The target is an HPr family phosphocarrier protein from a Planctomycetota bacterium.

Target sequence: MSEPDSDSGNCAEAEVEVVNSQGLHARPAHQVVVTSNRFPCSVFVMKDDLEVDAKSIMSLMMLAAEKGVMLKVRAEGAQATEAVDAVVELFKRGFDE

Starting binder: SNPDMTVKEFKDELEEHMRKGTLTPKDAKKLIKVFAKRTKNKKLKKKYKKMLKKLDEEPKSSEEIYEILIEAIMDAQEDEN

This is the structural model for those sequences.
Amino acid sequence: MSEPDSDSGNCAEAEVEVVNSQGLHARPAHQVVVTSNRFPCSVFVMKDDLEVDAKSIMSLMMLAAEKGVMLKVRAEGAQATEAVDAVVELFKRGFDE
Amino acid sequence: SNPDMTVKEFKDELEEHMRKGTLTPKDAKKLIKVFAKRTKNKKLKKKYKKMLKKLDEEPKSSEEIYEILIEAIMDAQEDEN
């Protein structure tokens, strides 16, 4: 009998809402990149079925996420939970805007 | 400051894409559309729409796409000041 899903590795995800009035524009997108780069794992943000690399400012801008949009933050690899928590906190603070 | 580092982050990514030959008109247009939607400056919005039209024409090269995007990003940075 196999152990729990061993091919998942370290995985985490959470949902967030864009709460700042200007949405995920260049400055917030850069904050997500800086935060994501603190962690060795892969970090992603998803809007609907479009998933982008959270370590790429261009990719984050392509989501065009406005206030009120629901996103998923997902991470795979070492420190995935910590990475998701850190990015979620950015969204919850509205990027301090 | 954070605005200068934000522009640098864009520039570094664009330079990598140009080096790799992975910079497409479709992705360039999507980014410029984001800038056009966000600006409240009517002259700048018109400039972005002109850039979008240029990208709908047969683009010449990855270098041409890069130069259009760099100008758009620099304009967006100035607009946020």
């Amino acid at each position: 009998m196999s152990e729990p899903d061993s091919d998942s590795g370290n995985c985490a995800e959470a949902e967030v809402e864009v709460v700042n009035s200007q949405g995920l524009h260049a400055r917030p997108a850069h904050q997500v990149v800086v935060t994501s780069n603190r962690f060795p794992c892969s970090v992603f943000v998803m809007k609907d079925d479009l998933e982008v690399d959270a370590k790429s400012i261009m990719s984050l801008m392509m989501l065009a996420a406005e206030k009120g949009v629901m996103l998923k933050v997902r991470a795979e690899g070492a420190q995935a939970t910590e990475a998701v928590d850190a990015v979620v906190e950015l969204f919850k603070r509205g990027f301090d805007e | 400051s954070n605005p200068d580092m934000t522009v640098k982050e864009f520039k570094d990514e664009l330079e990598e894409h140009m080096r790799k030959g992975t910079l497409t008109p479709k992705d360039a247009k999507k980014l410029i559309k984001v800038f056009a939607k966000r600006t409240k400056n009517k002259k700048l919005k018109k400039k972005y729409k002109k850039m979008l039209k240029k990208l709908d024409e047969e683009p010449k090269s990855s270098e041409e796409i890069y130069e259009i995007l760099i100008e758009a990003i620099m304009d967006a940075q100035e607009d946020e000041n």

All structures and binding outcomes here are predictions, with no experiments behind them.

## Variant 1

The binder received N2→E and E13→D in helix 1 and K60→L in a loop. Only E13 had steady contacts, lying against target S56 and M58 and hydrogen-bonding to S56 and the I57 backbone. For this variant, predicted binding deteriorated relative to the starting design.

D13 added a bond to the target's M58 backbone, but binder T6 lost its hold on target H30. That loss may have mattered, though no single mutation could be blamed.

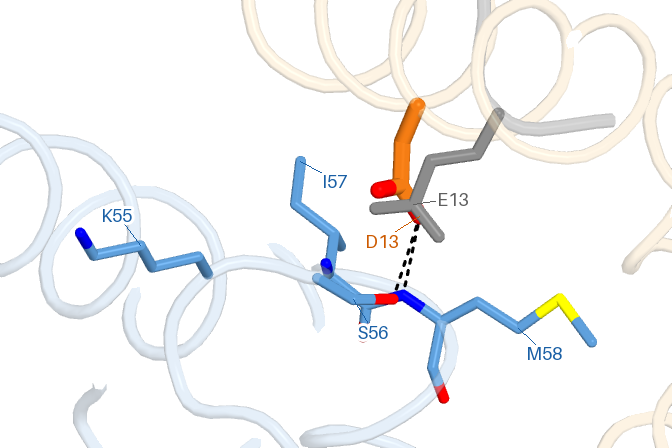
E13→D beside target S56, I57 and M58, with the old side chain gray, the new one orange and target residues blue. Only one of the repeated predictions is pictured each time, with dashes for its possible hydrogen bonds; the description keeps to bonds found in a majority of the models.

## Variant 2

E9→V replaced a helix 1 glutamate that rested against target H30, V33 and I57. With valine, modelled engagement was roughly preserved, and the starting design remained the incumbent.

V9 touched only target H30, while binder E13 gained a bond to the target's M58 backbone. The charge at position 9 therefore seemed dispensable.

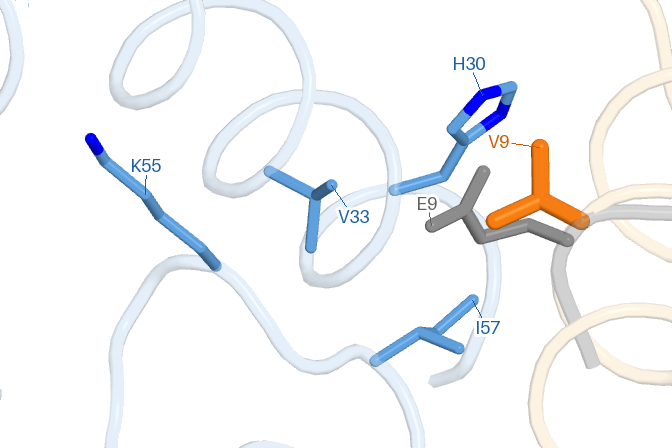
E9→V with target H30, V33 and I57.

## Variant 3

E9→Q and L14→V in helix 1 came with K30→S in helix 2. On the target, E9 had met H30, V33 and I57, L14 had met M58, and K30 had met M62. Under this variant, the predicted interaction was strongly disfavoured.

No reliable pose emerged. Shortening the side chains that covered the methionines may have removed useful nonpolar surface.

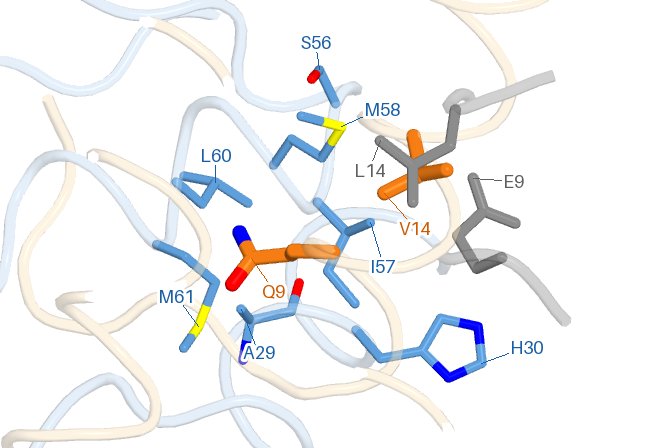
E9→Q and L14→V laid onto the earlier pose, near target H30, I57 and M58.

## Variant 4

N2→E and E13→D returned, now with I73→L in helix 4. Again only E13 had steady contacts, at target S56, I57 and M58. Versus the incumbent, this variant was predicted to bind better, and all three mutations were carried forward.

D13 hydrogen-bonded to target S56 and the I57 and M58 backbone, where a helix begins and exposed amides generally suit a carboxylate. Binder H17 and L23 gained contact with target M58, and binder D27 with target M62. Only positions 60 and 73 differed from variant 1, and neither steadily touched the target, so their direct contacts did not explain the reversal.

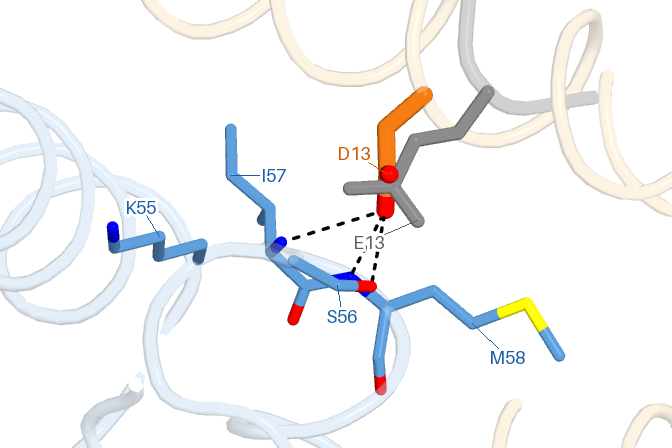
E13→D with target K55, S56, I57 and M58.

## Variant 5

D4→Y and E9→N in helix 1 were joined by K37→R in helix 2. D4 had no steady partner, E9 touched target H30, and K37 formed a salt bridge with target E66. Computed binding deteriorated sharply for this variant.

Y4 made no lasting contact, N9 hydrogen-bonded to target H30, and R37 kept the salt bridge. Nothing in these contacts accounted for the drop.

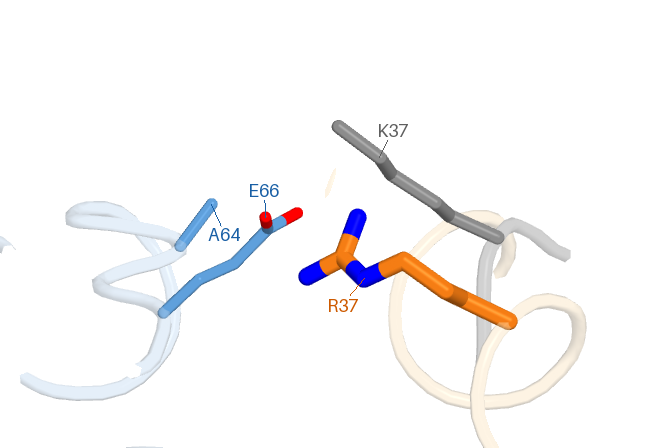
K37→R near target A64 and E66.

## Variant 6

V34→I enlarged a helix 2 residue lying against target M61 and A64. With isoleucine, predicted engagement was enhanced, and this became the incumbent.

I34 touched only target M61, but binder K30 gained a hydrogen bond to the target's M62 backbone, binder L31 reached M62, and binder H17 bonded to target S56. The extra carbon probably seated helix 2 better over the methionines.

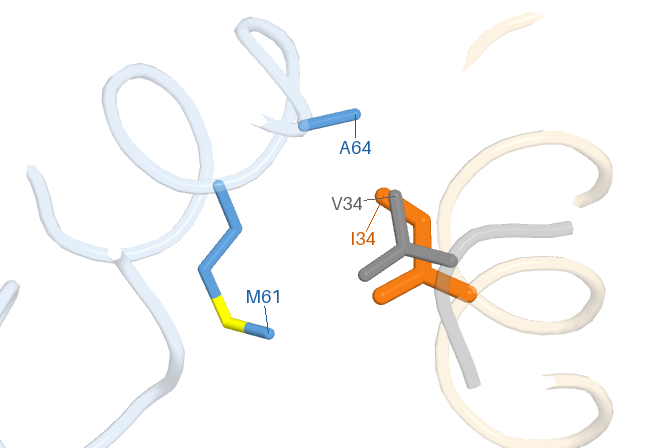
V34→I beside target M61 and A64.

## Variant 7

D4→E and M5→F in helix 1 came with F35→L in helix 2. The old residues only grazed target R27, H30 and M61, respectively. Under this variant, the modelled interaction was heavily disfavoured.

E4 had no steady contact, L35 still grazed target M61, and F5 lay against target R27. The pose moved, and binder T6 lost target A26, R27 and its bond to H30. The new ring may have displaced helix 1, though it was not tested alone.

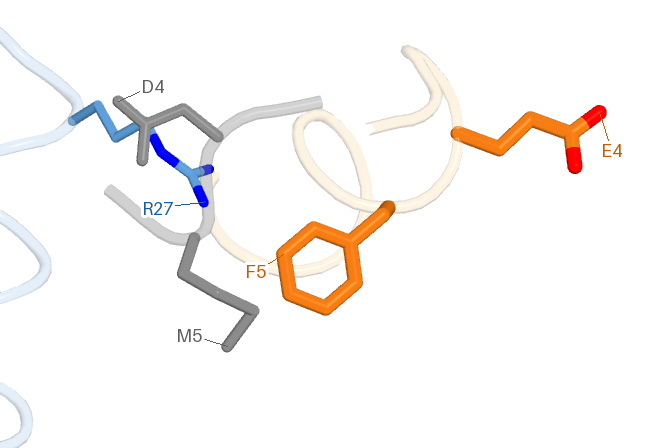
M5→F and D4→E near target R27, with the old binder laid onto the new pose.

## Variant 8

D13→E restored the longer acid where aspartate bonded to target S56 and the I57 and M58 backbone. Against the incumbent, it was expected to bind worse.

E13 kept those bonds and also touched target I57, but binder H17 lost its bond to target S56. Aspartate probably held the same site with less flexibility and left more room for its neighbour.

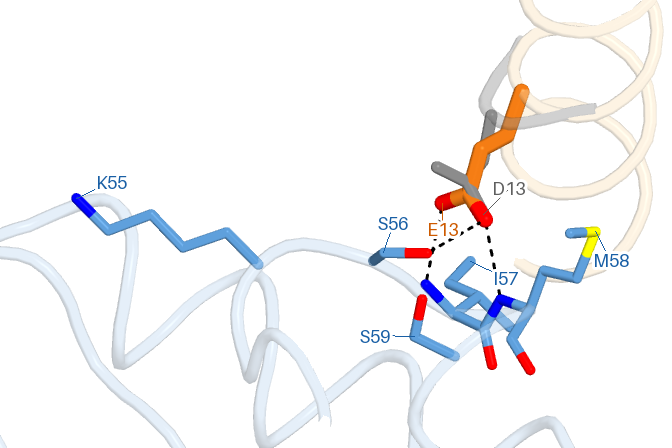
D13→E beside target S56, I57 and M58.

## Variant 9

L14→W changed a helix 1 leucine resting on target M58. For the tryptophan variant, predicted binding declined.

W14 still touched M58, but the binder shifted, and its T6 lost target A26, R27 and the H30 hydrogen bond. The indole was probably too bulky for the original seating, and a new bond from binder H17 to the target's K55 backbone apparently did not compensate.

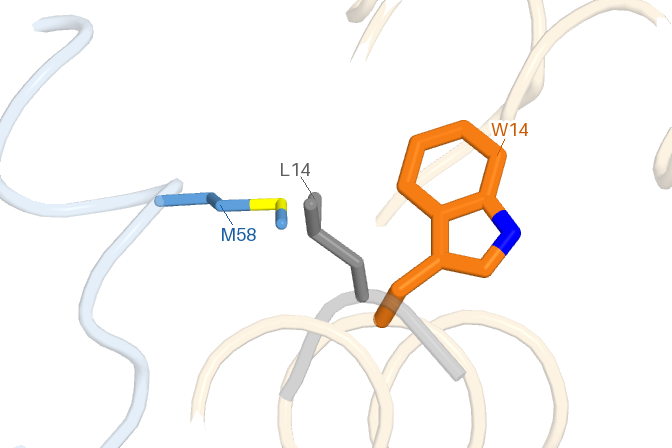
L14→W beside target M58.

## Variant 10

This variant combined F10→W in helix 1, L23→F in a loop and K30→H. F10 had sat among target A26, I57, M58 and M61, L23 on target M58, and K30 on target M62. With these mutations, computed engagement was severely impaired.

W10 lost target A26, F23 added target M62, and binder H30 lacked the lysine's bond to the M62 backbone. The pose shifted and binder T6 again lost contacts, suggesting crowding by the larger rings.

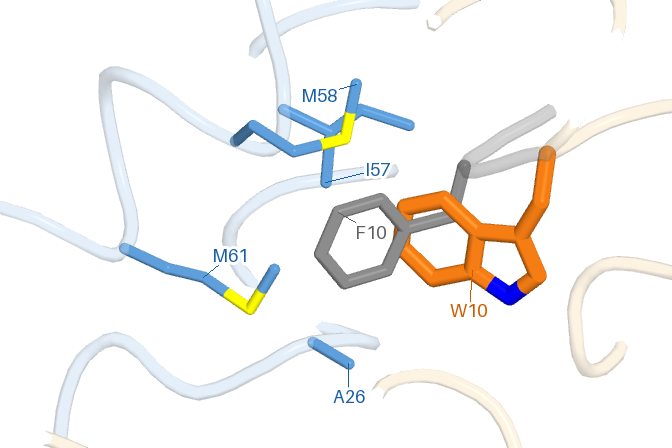
F10→W among target A26, I57, M58 and M61.

## Variant 11

F10→R came with D27→G in helix 2 and E80→V in helix 4. F10 occupied the same nonpolar patch, D27 brushed target M58 and M62, and E80 had no steady partner. The predicted interaction was strongly disfavoured.

The binder could not be placed confidently. Burying a charge at position 10 was a plausible cause, as was loosening helix 2 with glycine.

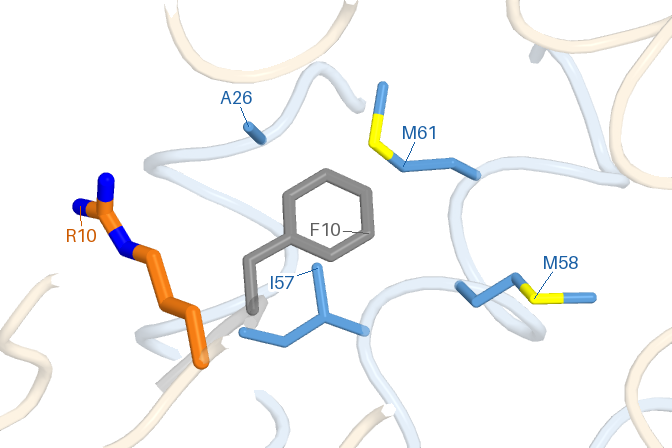
F10→R laid onto the earlier pose, among target A26, I57, M58 and M61.

## Variant 12

T6→P, L31→Y and E80→M were made together. T6 touched target A26 and R27 and bonded to H30, L31 in helix 2 covered target M61 and M62, and E80 lacked steady contacts. Versus the incumbent, the variant was predicted to bind far worse.

There was no dependable pose to inspect. Proline removed a hydroxyl and may have distorted helix 1, while tyrosine may have crowded the methionines.

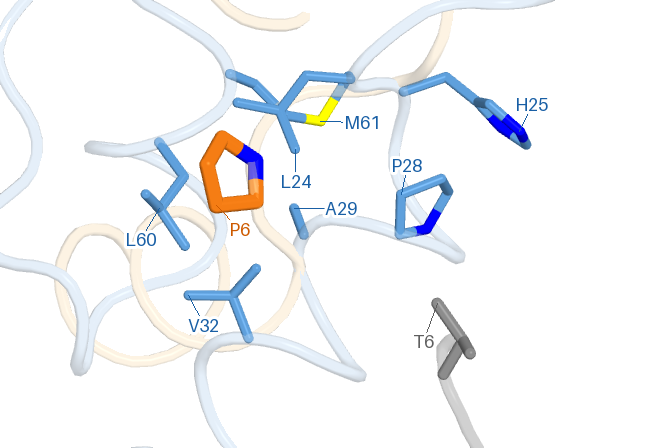
T6→P laid onto the earlier pose, with target H25, P28, A29 and M61.

## Variant 13

E9→M, L23→Q and D27→E came next. E9 touched target H30, L23 touched target M58, and D27 skimmed target M58 and M62. For this variant, modelled binding fell steeply.

M9 spread across target H30, V33 and I57, and E27 reached target M62, but Q23 scarcely met target M58. Binder H17 also lost its bond to target S56. Putting polar glutamine beside M58 may have outweighed the added contacts.

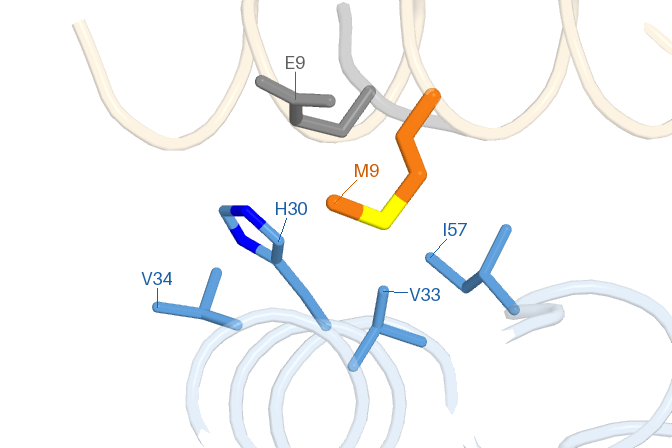
E9→M with target H30, V33 and I57.

## Variant 14

E9→V was retried alongside H17→K in helix 1 and D27→N. H17 bonded to target S56 and lay on M58, while E9 and D27 sat as before. With these mutations, expected engagement was enhanced, and the variant became the incumbent.

V9 touched target H30 and I57, K17 kept the histidine's contacts, and N27 settled onto target M62. Removing acids from beside nonpolar surface may have helped. Valine alone had been neutral in the starting design, so the gain could not be assigned to one mutation.

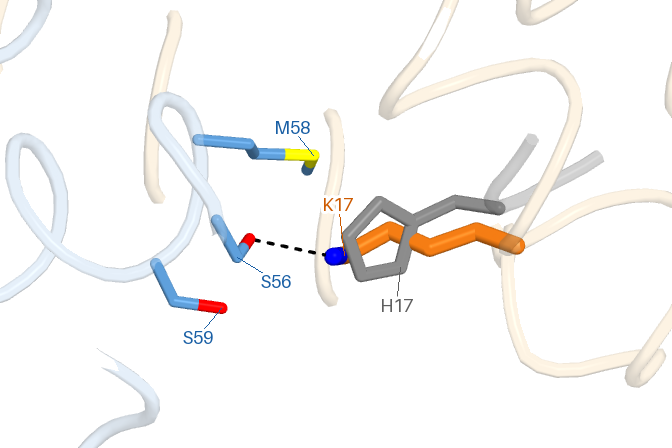
H17→K near target S56, M58 and S59.

## Variant 15

R38→H replaced a helix 2 arginine that bonded to target Q22 and leaned on target H25. Under this variant, the computed interaction was disfavoured.

H38 kept those partners, although binder E2 lost target R27. The local contacts explained little, but arginine's reach or charge may have mattered.

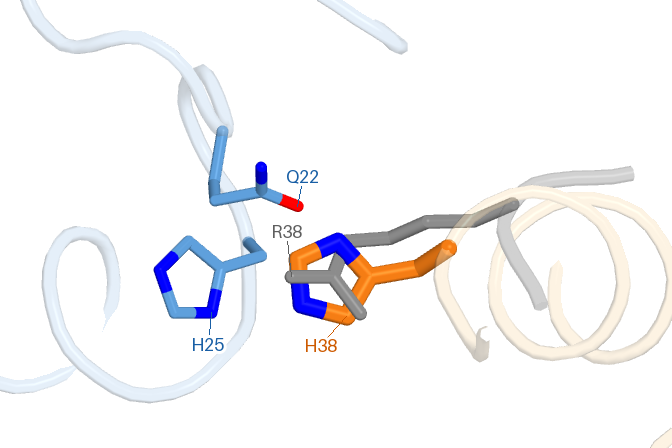
R38→H beside target Q22 and H25.

## Variant 16

F10→Y, K17→R and N27→W were combined. F10 touched target I57, M58 and M61, K17 held target S56 and M58, and N27 touched target M62. Compared with the incumbent, predicted binding was far worse.

Y10 lost target M61, R17 merely brushed target S59, and W27 covered target M58 and M62. A hydroxyl in the nonpolar patch and the missing S56 bond were both plausible costs.

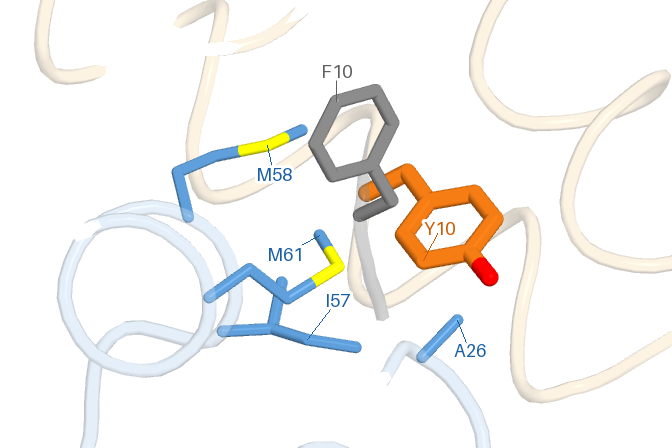
F10→Y among target A26, I57, M58 and M61.

## Variant 17

D13→E was repeated, now with lysine at binder position 17. D13 still bonded to target S56 and the I57 and M58 backbone. For this variant, predicted binding deteriorated.

E13 retained those bonds, but binder K17 lost its bond to target S56, and binder L23 and N27 left target M58 and M62. As in variant 8, the longer acid seemed to disturb its neighbours.

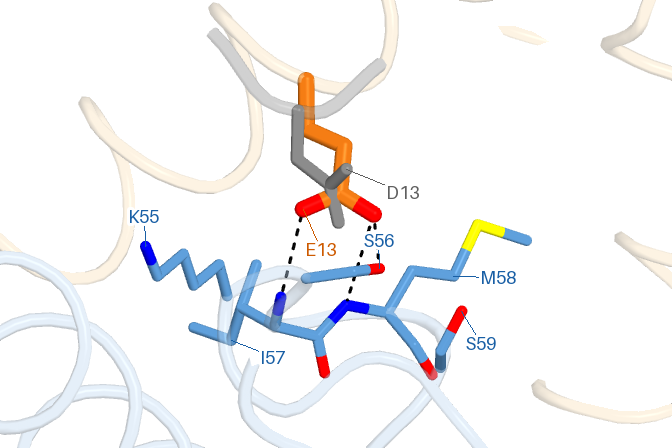
D13→E with target S56, I57, M58 and S59.

## The resulting design

Variant 14 was the best overall, with predicted binding far better than the start. It carried N2→E, E9→V, E13→D, H17→K, D27→N, V34→I and I73→L.

Final binder: SEPDMTVKVFKDDLEEKMRKGTLTPKNAKKLIKIFAKRTKNKKLKKKYKKMLKKLDEEPKSSEEIYEILIEALMDAQEDEN

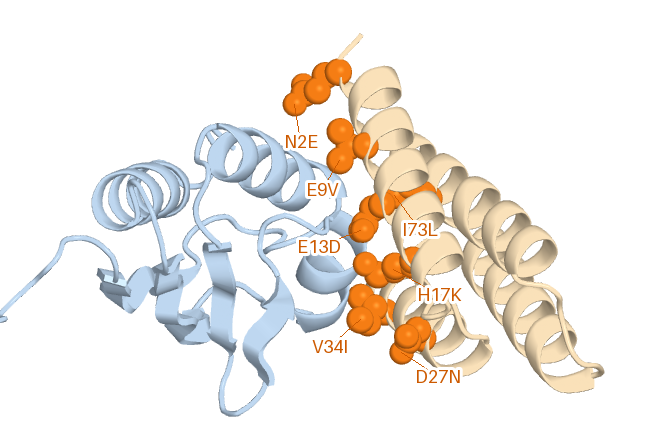
The final complex, with the target pale blue, the binder pale orange and side chains that differ from the start as orange spheres.

The predictions favoured a closely fitted nonpolar cover over target I57, M58, M61 and M62. Binder F10 sat at its centre, supported by L23, L31, I34, F35, L69 and L73, with V9, N27 and K30 around the edge. Isoleucine was preferred to valine at position 34.

Among the polar contacts, the clearest preference was aspartate over glutamate at binder position 13, facing target S56 and the adjoining backbone, with a donor such as binder K17 nearby. At the rim, the favoured design paired binder T6 with target H30, binder E2 with target R27, and binder E80 with target H25. Arginine was preferred to histidine at binder position 38, beside target Q22.

The predictions argued against tryptophan at position 14 and against changes that pulled T6 off the target. Replacing F10 with larger or more polar residues, or replacing L23, also looked risky, although those mutations were only tried in combinations.